Researcher: What surface does the binder cover? The target is a glutaredoxin domain-containing protein from Aquificaceae, possibly just one domain of it, and the binder is a nanobody.

Target sequence: MKFLLVTQEVCPRCDRAKKLLREVQREVPFEWEEVDMYEMLDTFTYLGIATTPVLLLEDEDEDYTEEHILFMGELPRKWRLKEIIESYIEKYAEPEREAV

Starting nanobody: QVQLQESGGGLVQAGGSLRLSCAASGRTSSIFGMAWFRQTPGKEREFVAAINDITDEPLYADSVKGRLTISRGNAKNTVSLQMNVLKPDDTAVYYCAASTSIRLLSPAYWGQGTQVTVSS

Structure prediction before any mutation:
């Protein structure tokens, strides 16, 4: 499980988001990667996204839907962002429940 | 291992409102999100709305935007669908659904459904 922060060069909200993710990462063991918006332009167009930053859950098959979007624009405060990331870690650590 | 129970269906006149509720029980810790689908006889089940249990972000089908609102219920593991300005075309069996992955439009568990009938 890895998160993607999609950014662009002149973006104060992106700078704040990177700082915040680095701060949370010191407290919670998760992986994230910064991706330039131009590398995901087709995905943004398909999903109708017109802002940065965007925090996504990475899809290994690159089959992105609106369901992969955690946040668009300003990320929440640290305590809330940490809580959300911890919840995702917990959900992905559980065994599959549907095998019958 | 997850059971879903819908309530709140019934008969309503066009222009009226209904509020559907769904409660999840069993191994609810595996649920990523909950959704509503609907089906009329002879047609495939269609997506109506979903909500991510972690972020509370809703997702709607284009056909229902602005009239139907999904939200978390007052009780844990409960979701509601507020249905306003109802039309005869909204007549269907409404199914609550739950997903065990981020793919909320591909749910793993289904309720039995509740009938909504909108008369002219």
């Amino acid at each position: 499980m890895k998160f993607l922060l999609v950014t662009q060069e002149v973006c104060p909200r992106c700078d704040r988001a990177k700082k915040l993710l680095r701060e949370v990462q010191r407290e919670v063991p998760f992986e994230w990667e910064e991706v330039d918006m131009y590398e995901m332009l087709d995905t943004f167009t398909y999903l109708g996204i017109a802002t940065t930053p965007v925090l996504l859950l990475e899809d290994e098959d690159e089959d992105y839907t609106e369901e992969h979007i955690l946040f668009m624009g300003e990320l929440p405060r640290k305590w809330r962002l940490k809580e959300i990331i911890e919840s995702y870690i917990e959900k992905y650590a559980e065994p599959e429940r549907e095998a019958v | 291992q997850v059971q879903l129970q819908e309530s709140g269906g019934g008969l309503v006149q066009a222009g009226g409102s209904l509020r559907l509720s769904c409660a999840a029980s069993g191994r609810t810790s595996s649920i990523f999100g909950m959704a509503w689908f609907r089906q009329t006889p002879g047609k495939e089940r269609e997506f109506v709305a979903a909500i991510n249990d972690i972020t509370d972000e809703p997702l709607y089908a284009d056909s229902v935007k602005g009239r139907l609102t999904i939200s978390r219920g007052n009780a844990k593991n409960t979701v509601s669908l507020q249905m306003n300005v109802l039309k005869p075309d909204d007549t269907a069996v409404y199914y609550c659904a739950a997903s065990t992955s981020i793919r909320l439009l591909s749910p793993a568990y289904w309720g039995q459904g509740t009938q909504v009938t909108v008369s002219s």

Modeller: It covers an acidic stretch and a neighbouring helical face rich in tyrosine. All structures and binding effects here are predicted, not measured. Numbering runs sequentially along each chain, without an antibody scheme.

The binder's CDR1 lies against target K91 and Y92, and CDR2 against target I84, S87, Y88 and E66. CDR3 reaches target L57, H68 and the acidic D59, D63 and E67. Each trial is compared with the reference, the best design so far, initially the starting nanobody.

Researcher: What does I54→Y in CDR2 do?

Modeller: It is predicted to bind far worse. Binder I54 rests against target I84, S87 and Y88, whereas the tyrosine variant has no reliable pose. The ring may be too bulky for this helical surface.

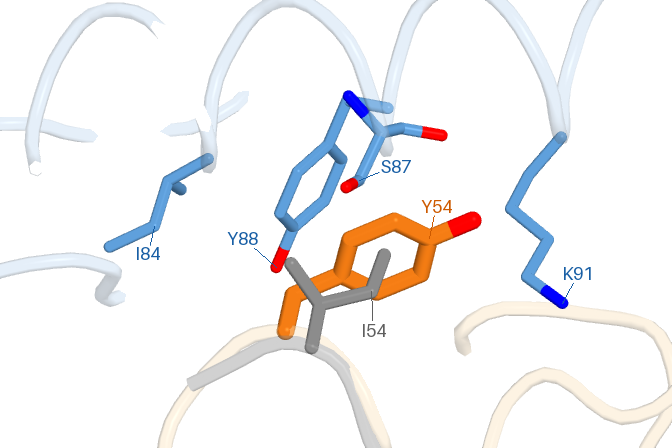
I54→Y, overlaid on the earlier pose near target I84, S87, Y88 and K91, with the old side chain gray, the new one orange and target residues blue. Each close-up shows one of several predicted models, with close polar atoms joined by dashes; only those that persist from model to model count as bonds in the text.

Researcher: And S106→R in CDR3?

Modeller: Predicted affinity increases, and this variant becomes the reference. The serine has no steady contact, while the arginine just grazes target D63. A positive charge beside the acidic stretch plausibly helps even with so little direct contact.

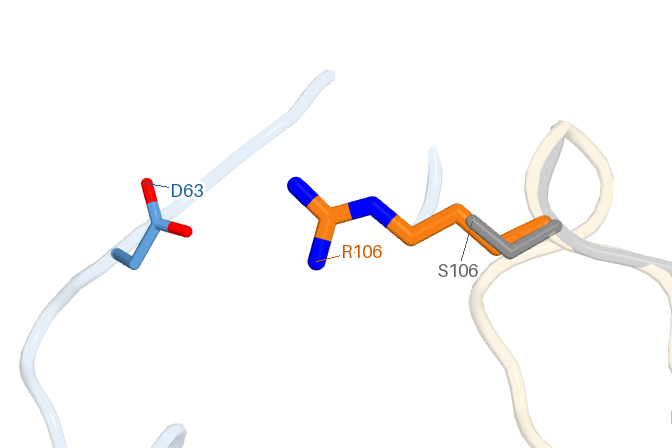
S106→R beside target D63.

Researcher: What about I54→W with L59→H, both in CDR2?

Modeller: The pair greatly underperforms in silico. In the reference, binder I54 touches target I84, S87, Y88 and K91 and makes a backbone hydrogen bond to R80, while binder L59 leans on target E66. The variant has no dependable placement. Bulk at 54 is again a suspect, but the histidine may contribute.

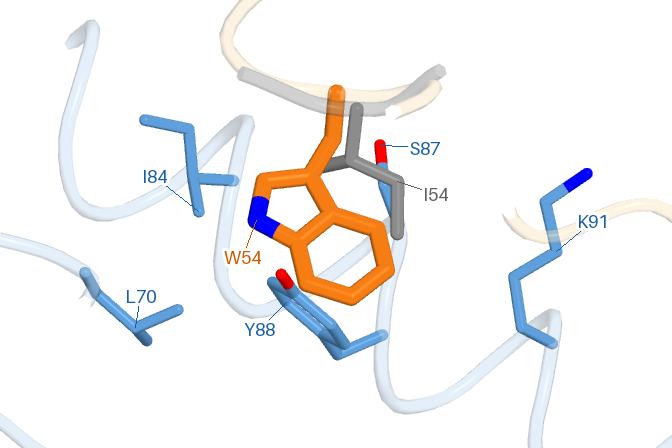
I54→W, overlaid on the earlier pose near target L70, I84, S87, Y88 and K91.

Researcher: How does S29→Y in CDR1 fare?

Modeller: It is predicted to impair binding. The backbone hydrogen bond to target K91 survives, but the serine's hydrogen bond to target E94 gives way to packing against P95. That seems a poor trade for a small polar side chain.

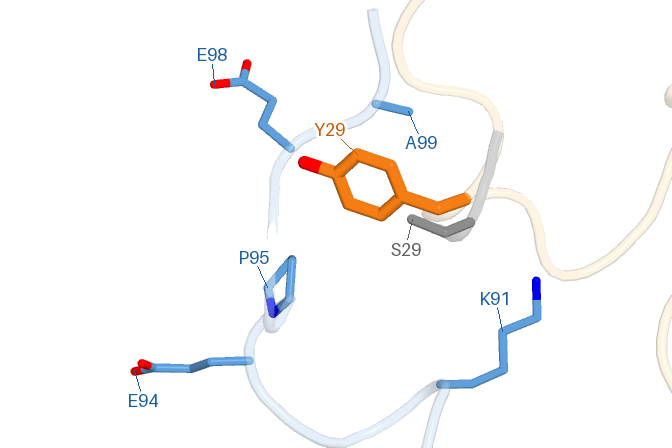
S29→Y near target K91, E94 and P95.

Researcher: Suppose CDR3 takes I102→V and L105→V.

Modeller: Predicted affinity decreases sharply. Binder I102 sits against target L57 and H68, and the L105 backbone hydrogen-bonds to target E67. With both shortened, the pose is uncertain. Lost packing or an altered loop shape could be responsible, and the mutations cannot be separated.

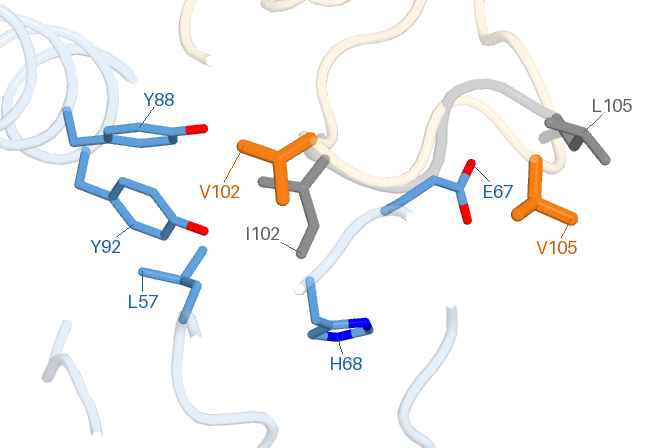
I102→V and L105→V, overlaid on the earlier pose near target L57, E67 and H68.

Researcher: What happens with F32→V in CDR1?

Modeller: It is predicted to bind much worse. The phenylalanine nestles against target Y88, K91 and Y92, and no trustworthy pose emerges with valine. It is probably too short to replace a ring among those tyrosines.

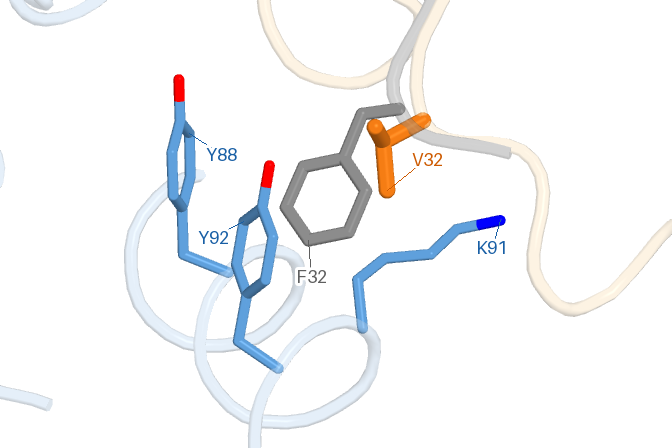
F32→V near target Y88, K91 and Y92.

Researcher: And S29→T in CDR1 with I54→L in CDR2?

Modeller: Together they are predicted to impair binding severely. Binder S29 bonds to target K91 and E94, and I54 lies along the helix, but the variant's placement is unresolved. Leucine matches isoleucine in size, so branching may matter, though the threonine could equally be at fault.

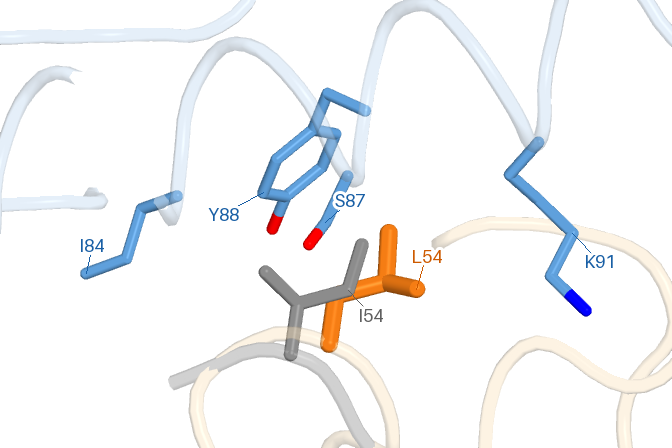
I54→L near target I84, S87, Y88 and K91.

Researcher: What does F32→Y do?

Modeller: It underperforms in silico by a wide margin. Only a hydroxyl is added, yet the fit against target Y88, K91 and Y92 gives way to an unreliable pose. The site may have neither room nor a partner for that polar tip.

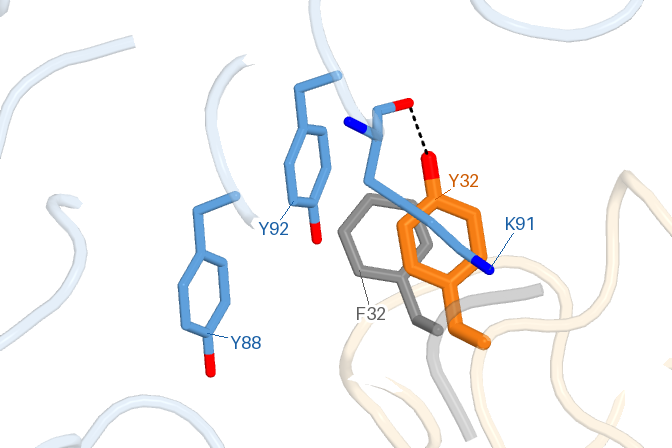
F32→Y near target Y88, K91 and Y92.

Researcher: How about E57→N in CDR2 with I102→P in CDR3?

Modeller: This variant is predicted to bind far better and becomes the reference, retaining R106. Binder E57 has no steady contact, whereas N57 hydrogen-bonds to the backbone of target L70. P102 keeps target L57 and exchanges H68 for Y92. Binder D56 also gains a salt bridge to target R80. Removing a negative charge near an acidic surface may help, as may stiffening CDR3, but neither mutation can take sole credit.

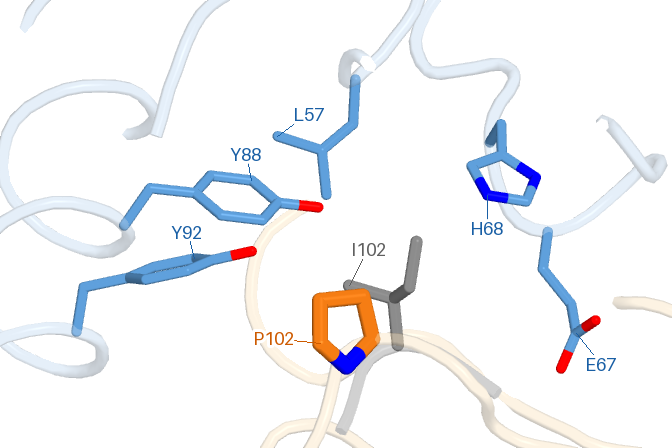
I102→P near target L57, H68 and Y92.

Researcher: What comes of I54→E in CDR2 with L105→F in CDR3?

Modeller: Predicted affinity decreases steeply. The reference has binder I54 on the helix and L105 touching and backbone-bonded to target E67, while the variant cannot be placed with confidence. A charge on a largely hydrophobic patch is probably costly, though the new ring could also interfere.

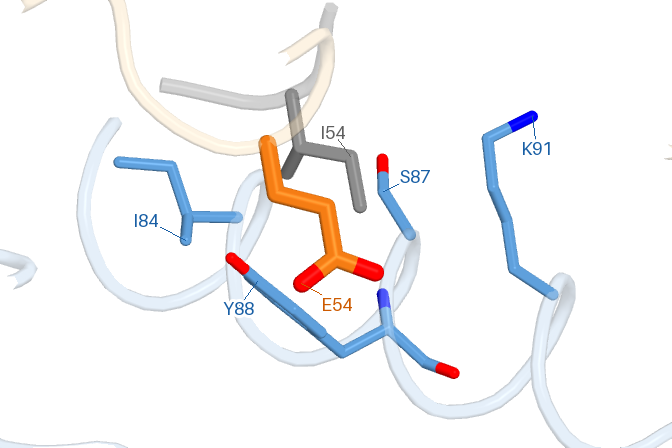
I54→E, overlaid on the earlier pose near target I84, S87, Y88 and K91.

Researcher: And N52→Q in CDR2 with L105→R?

Modeller: They are predicted to bind far worse. Binder N52 hydrogen-bonds to target Y88, but the longer glutamine bonds to the target's E67 backbone instead. R105 keeps its backbone bond and forms salt bridges with target E66 and E67. Binder D53 pairs with target K91, and R103 and L104 add packing. However, binder D56 loses target R80 and P102 loses target Y92. The new contacts apparently cannot compensate for the displaced ones.

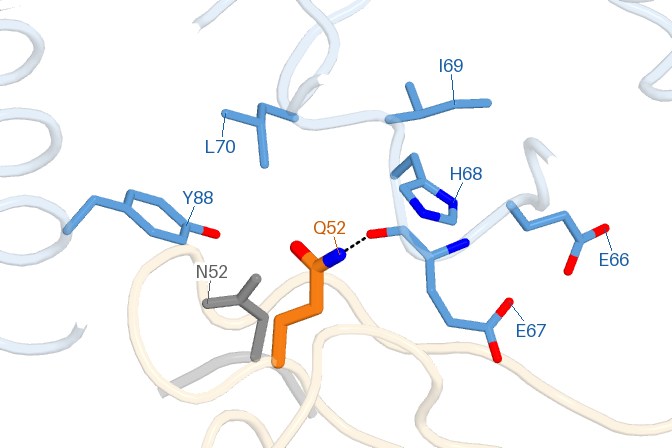
N52→Q near target E67, H68 and Y88.

Researcher: What about T28→Y in CDR1 with P102→V in CDR3?

Modeller: Predicted affinity is about the same, and the reference stands. Binder T28 has no steady contact, and Y28 only brushes target K91. V102 holds target L57 but loses Y92. Binder R27 and D53 gain salt bridges to target E94 and K91 respectively, while D56 loses its bridge to R80. These changes may cancel out, and proline does not appear essential here.

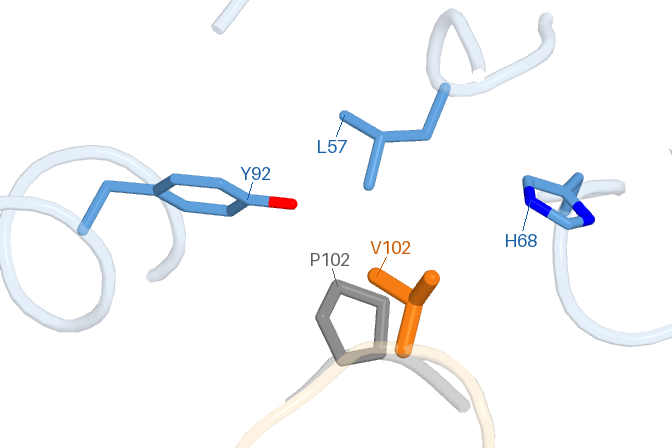
P102→V near target L57, H68 and Y92.

Researcher: How does L104→K in CDR3 fare?

Modeller: It is predicted to impair binding greatly. Binder L104 bonds to target E67 through its backbone, and the lysine variant has no convincing pose. That contact does not explain the result, but positive charge evidently does not suit every position near the acidic stretch.

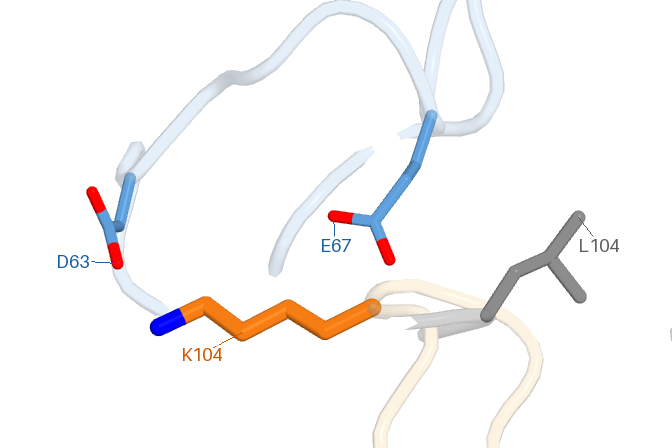
L104→K, overlaid on the earlier pose near target D63 and E67.

Researcher: And S30→T in CDR1?

Modeller: Predicted affinity is essentially unchanged, so the reference stays. Both side chains merely skim target E94, which suggests the extra methyl has little to gain or disturb.

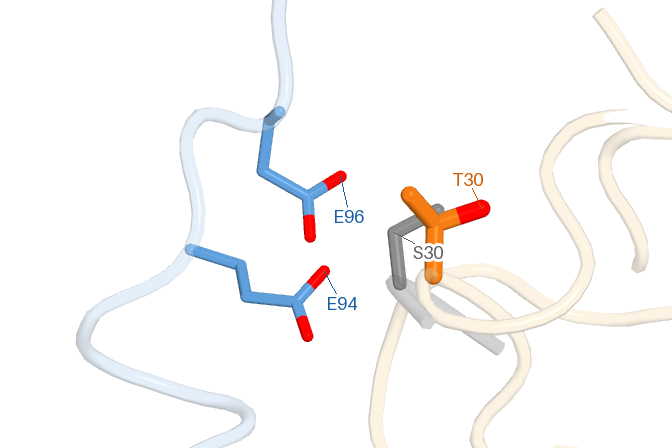
S30→T near target E94 and E96.

Researcher: What does F32→Q in CDR1 do alongside D56→W in CDR2?

Modeller: The combination underperforms heavily in silico. Q32 keeps target K91 but loses Y88 and Y92. W56 lies against target R80 in place of the salt bridge. Binder L104 gains packing on target E67, while P102 loses target Y92. Giving up either the aromatic packing or the charge pair could account for the decline.

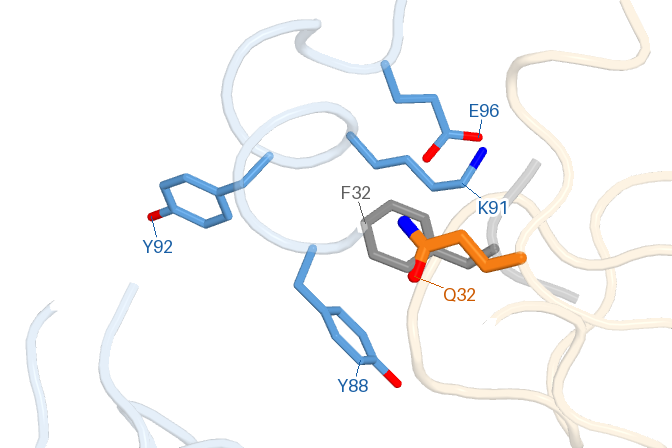
F32→Q near target Y88, K91 and Y92.

Researcher: What about S29→D in CDR1?

Modeller: It is predicted to bind worse. The backbone bond to target K91 persists and binder T55 gains contact with target Y88, but binder F32 loses target Y92. A negative charge near target E94 may shift the loop. As with tyrosine, the small neutral serine seems the better fit.

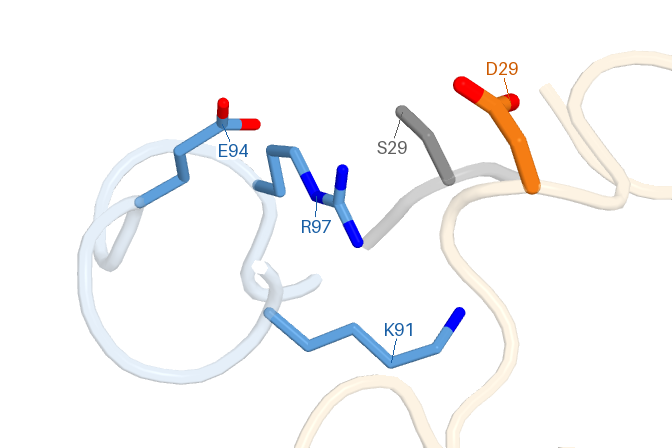
S29→D near target K91, E94 and R97.

Researcher: And N57→F in CDR2?

Modeller: Predicted affinity decreases greatly. The asparagine's hydrogen bond to the target's L70 backbone disappears, and the ring finds no steady partner. Binder D56 loses target R80 too, suggesting that a neutral polar residue at 57 helps position its neighbour.

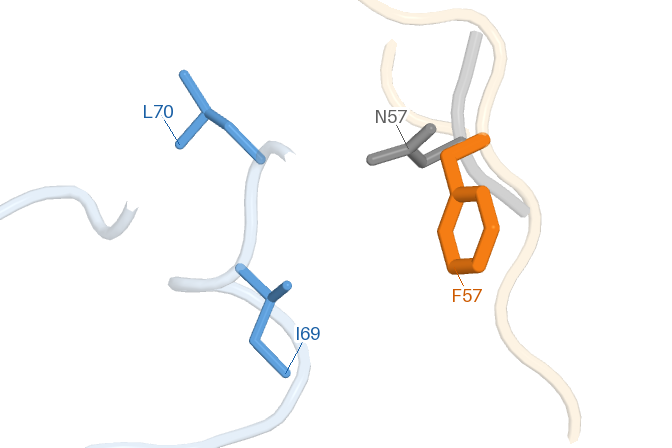
N57→F near target I69 and L70.

Researcher: How do S30→D in CDR1 and N52→L in CDR2 fare?

Modeller: They are predicted to impair binding severely. Binder S30 only grazes target E94, whereas N52 hydrogen-bonds to target Y88, and the variant's pose is uncertain. Leucine's side chain cannot make that bond, and aspartate may repel E94, so either could matter.

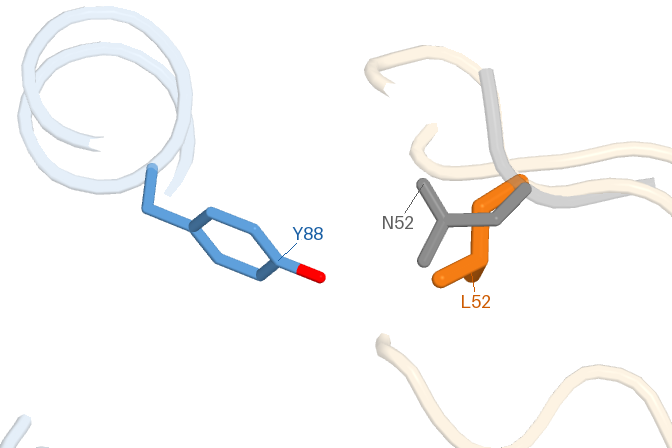
N52→L, overlaid on the earlier pose near target Y88.

Researcher: What about I54→Y in CDR2 with R103→H in CDR3?

Modeller: The pair is predicted to bind much worse. Besides I54 on the helix, the reference has binder R103 forming salt bridges with target D59 and D63, bonding to the D63 backbone and resting on H68. No reliable pose remains. Histidine is shorter and mostly uncharged, but I54→Y is very damaging alone, so the histidine's share is unknown.

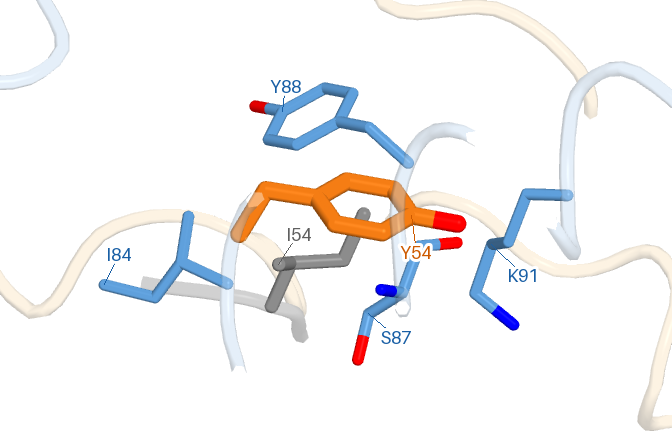
I54→Y, overlaid on the earlier pose near target I84, S87, Y88 and K91.

Researcher: Which design is best overall?

Modeller: The one carrying E57→N, I102→P and S106→R. It is predicted to bind far better than the start, with a confidently modelled interface in which binder R106 forms a salt bridge with target D63.

Final nanobody: QVQLQESGGGLVQAGGSLRLSCAASGRTSSIFGMAWFRQTPGKEREFVAAINDITDNPLYADSVKGRLTISRGNAKNTVSLQMNVLKPDDTAVYYCAASTSPRLLRPAYWGQGTQVTVSS

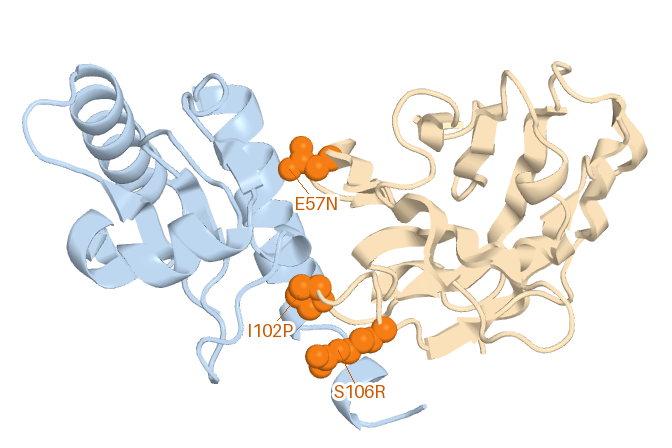
The whole final complex, with the target pale blue, the binder pale orange and side chains that differ from the start as orange spheres.

Researcher: So what does this target want from a binder?

Modeller: On the helical face, the predictions favor closely fitted hydrophobic side chains: binder F32 against target Y88, K91 and Y92, and I54 against I84, S87 and Y88. Around them they favor compact polar residues, with S29 at target K91, N52 at Y88, N57 at the L70 backbone and D56 paired with R80.

In CDR3 they favor proline, or perhaps valine, at 102 against target L57, arginines at 103 and 106 facing the acidic stretch, and leucines at 104 and 105 with their backbones bonded to target E67. Support for 52, 56, 102, 103 and 105 comes only from contacts and combined mutations.

They disfavor aromatic rings at binder positions 29, 54 and 57, a smaller or more polar residue at 32, an acid at 29 and lysine at 104. New salt bridges do not appear worth having when they displace the packing and hydrogen bonds already in place.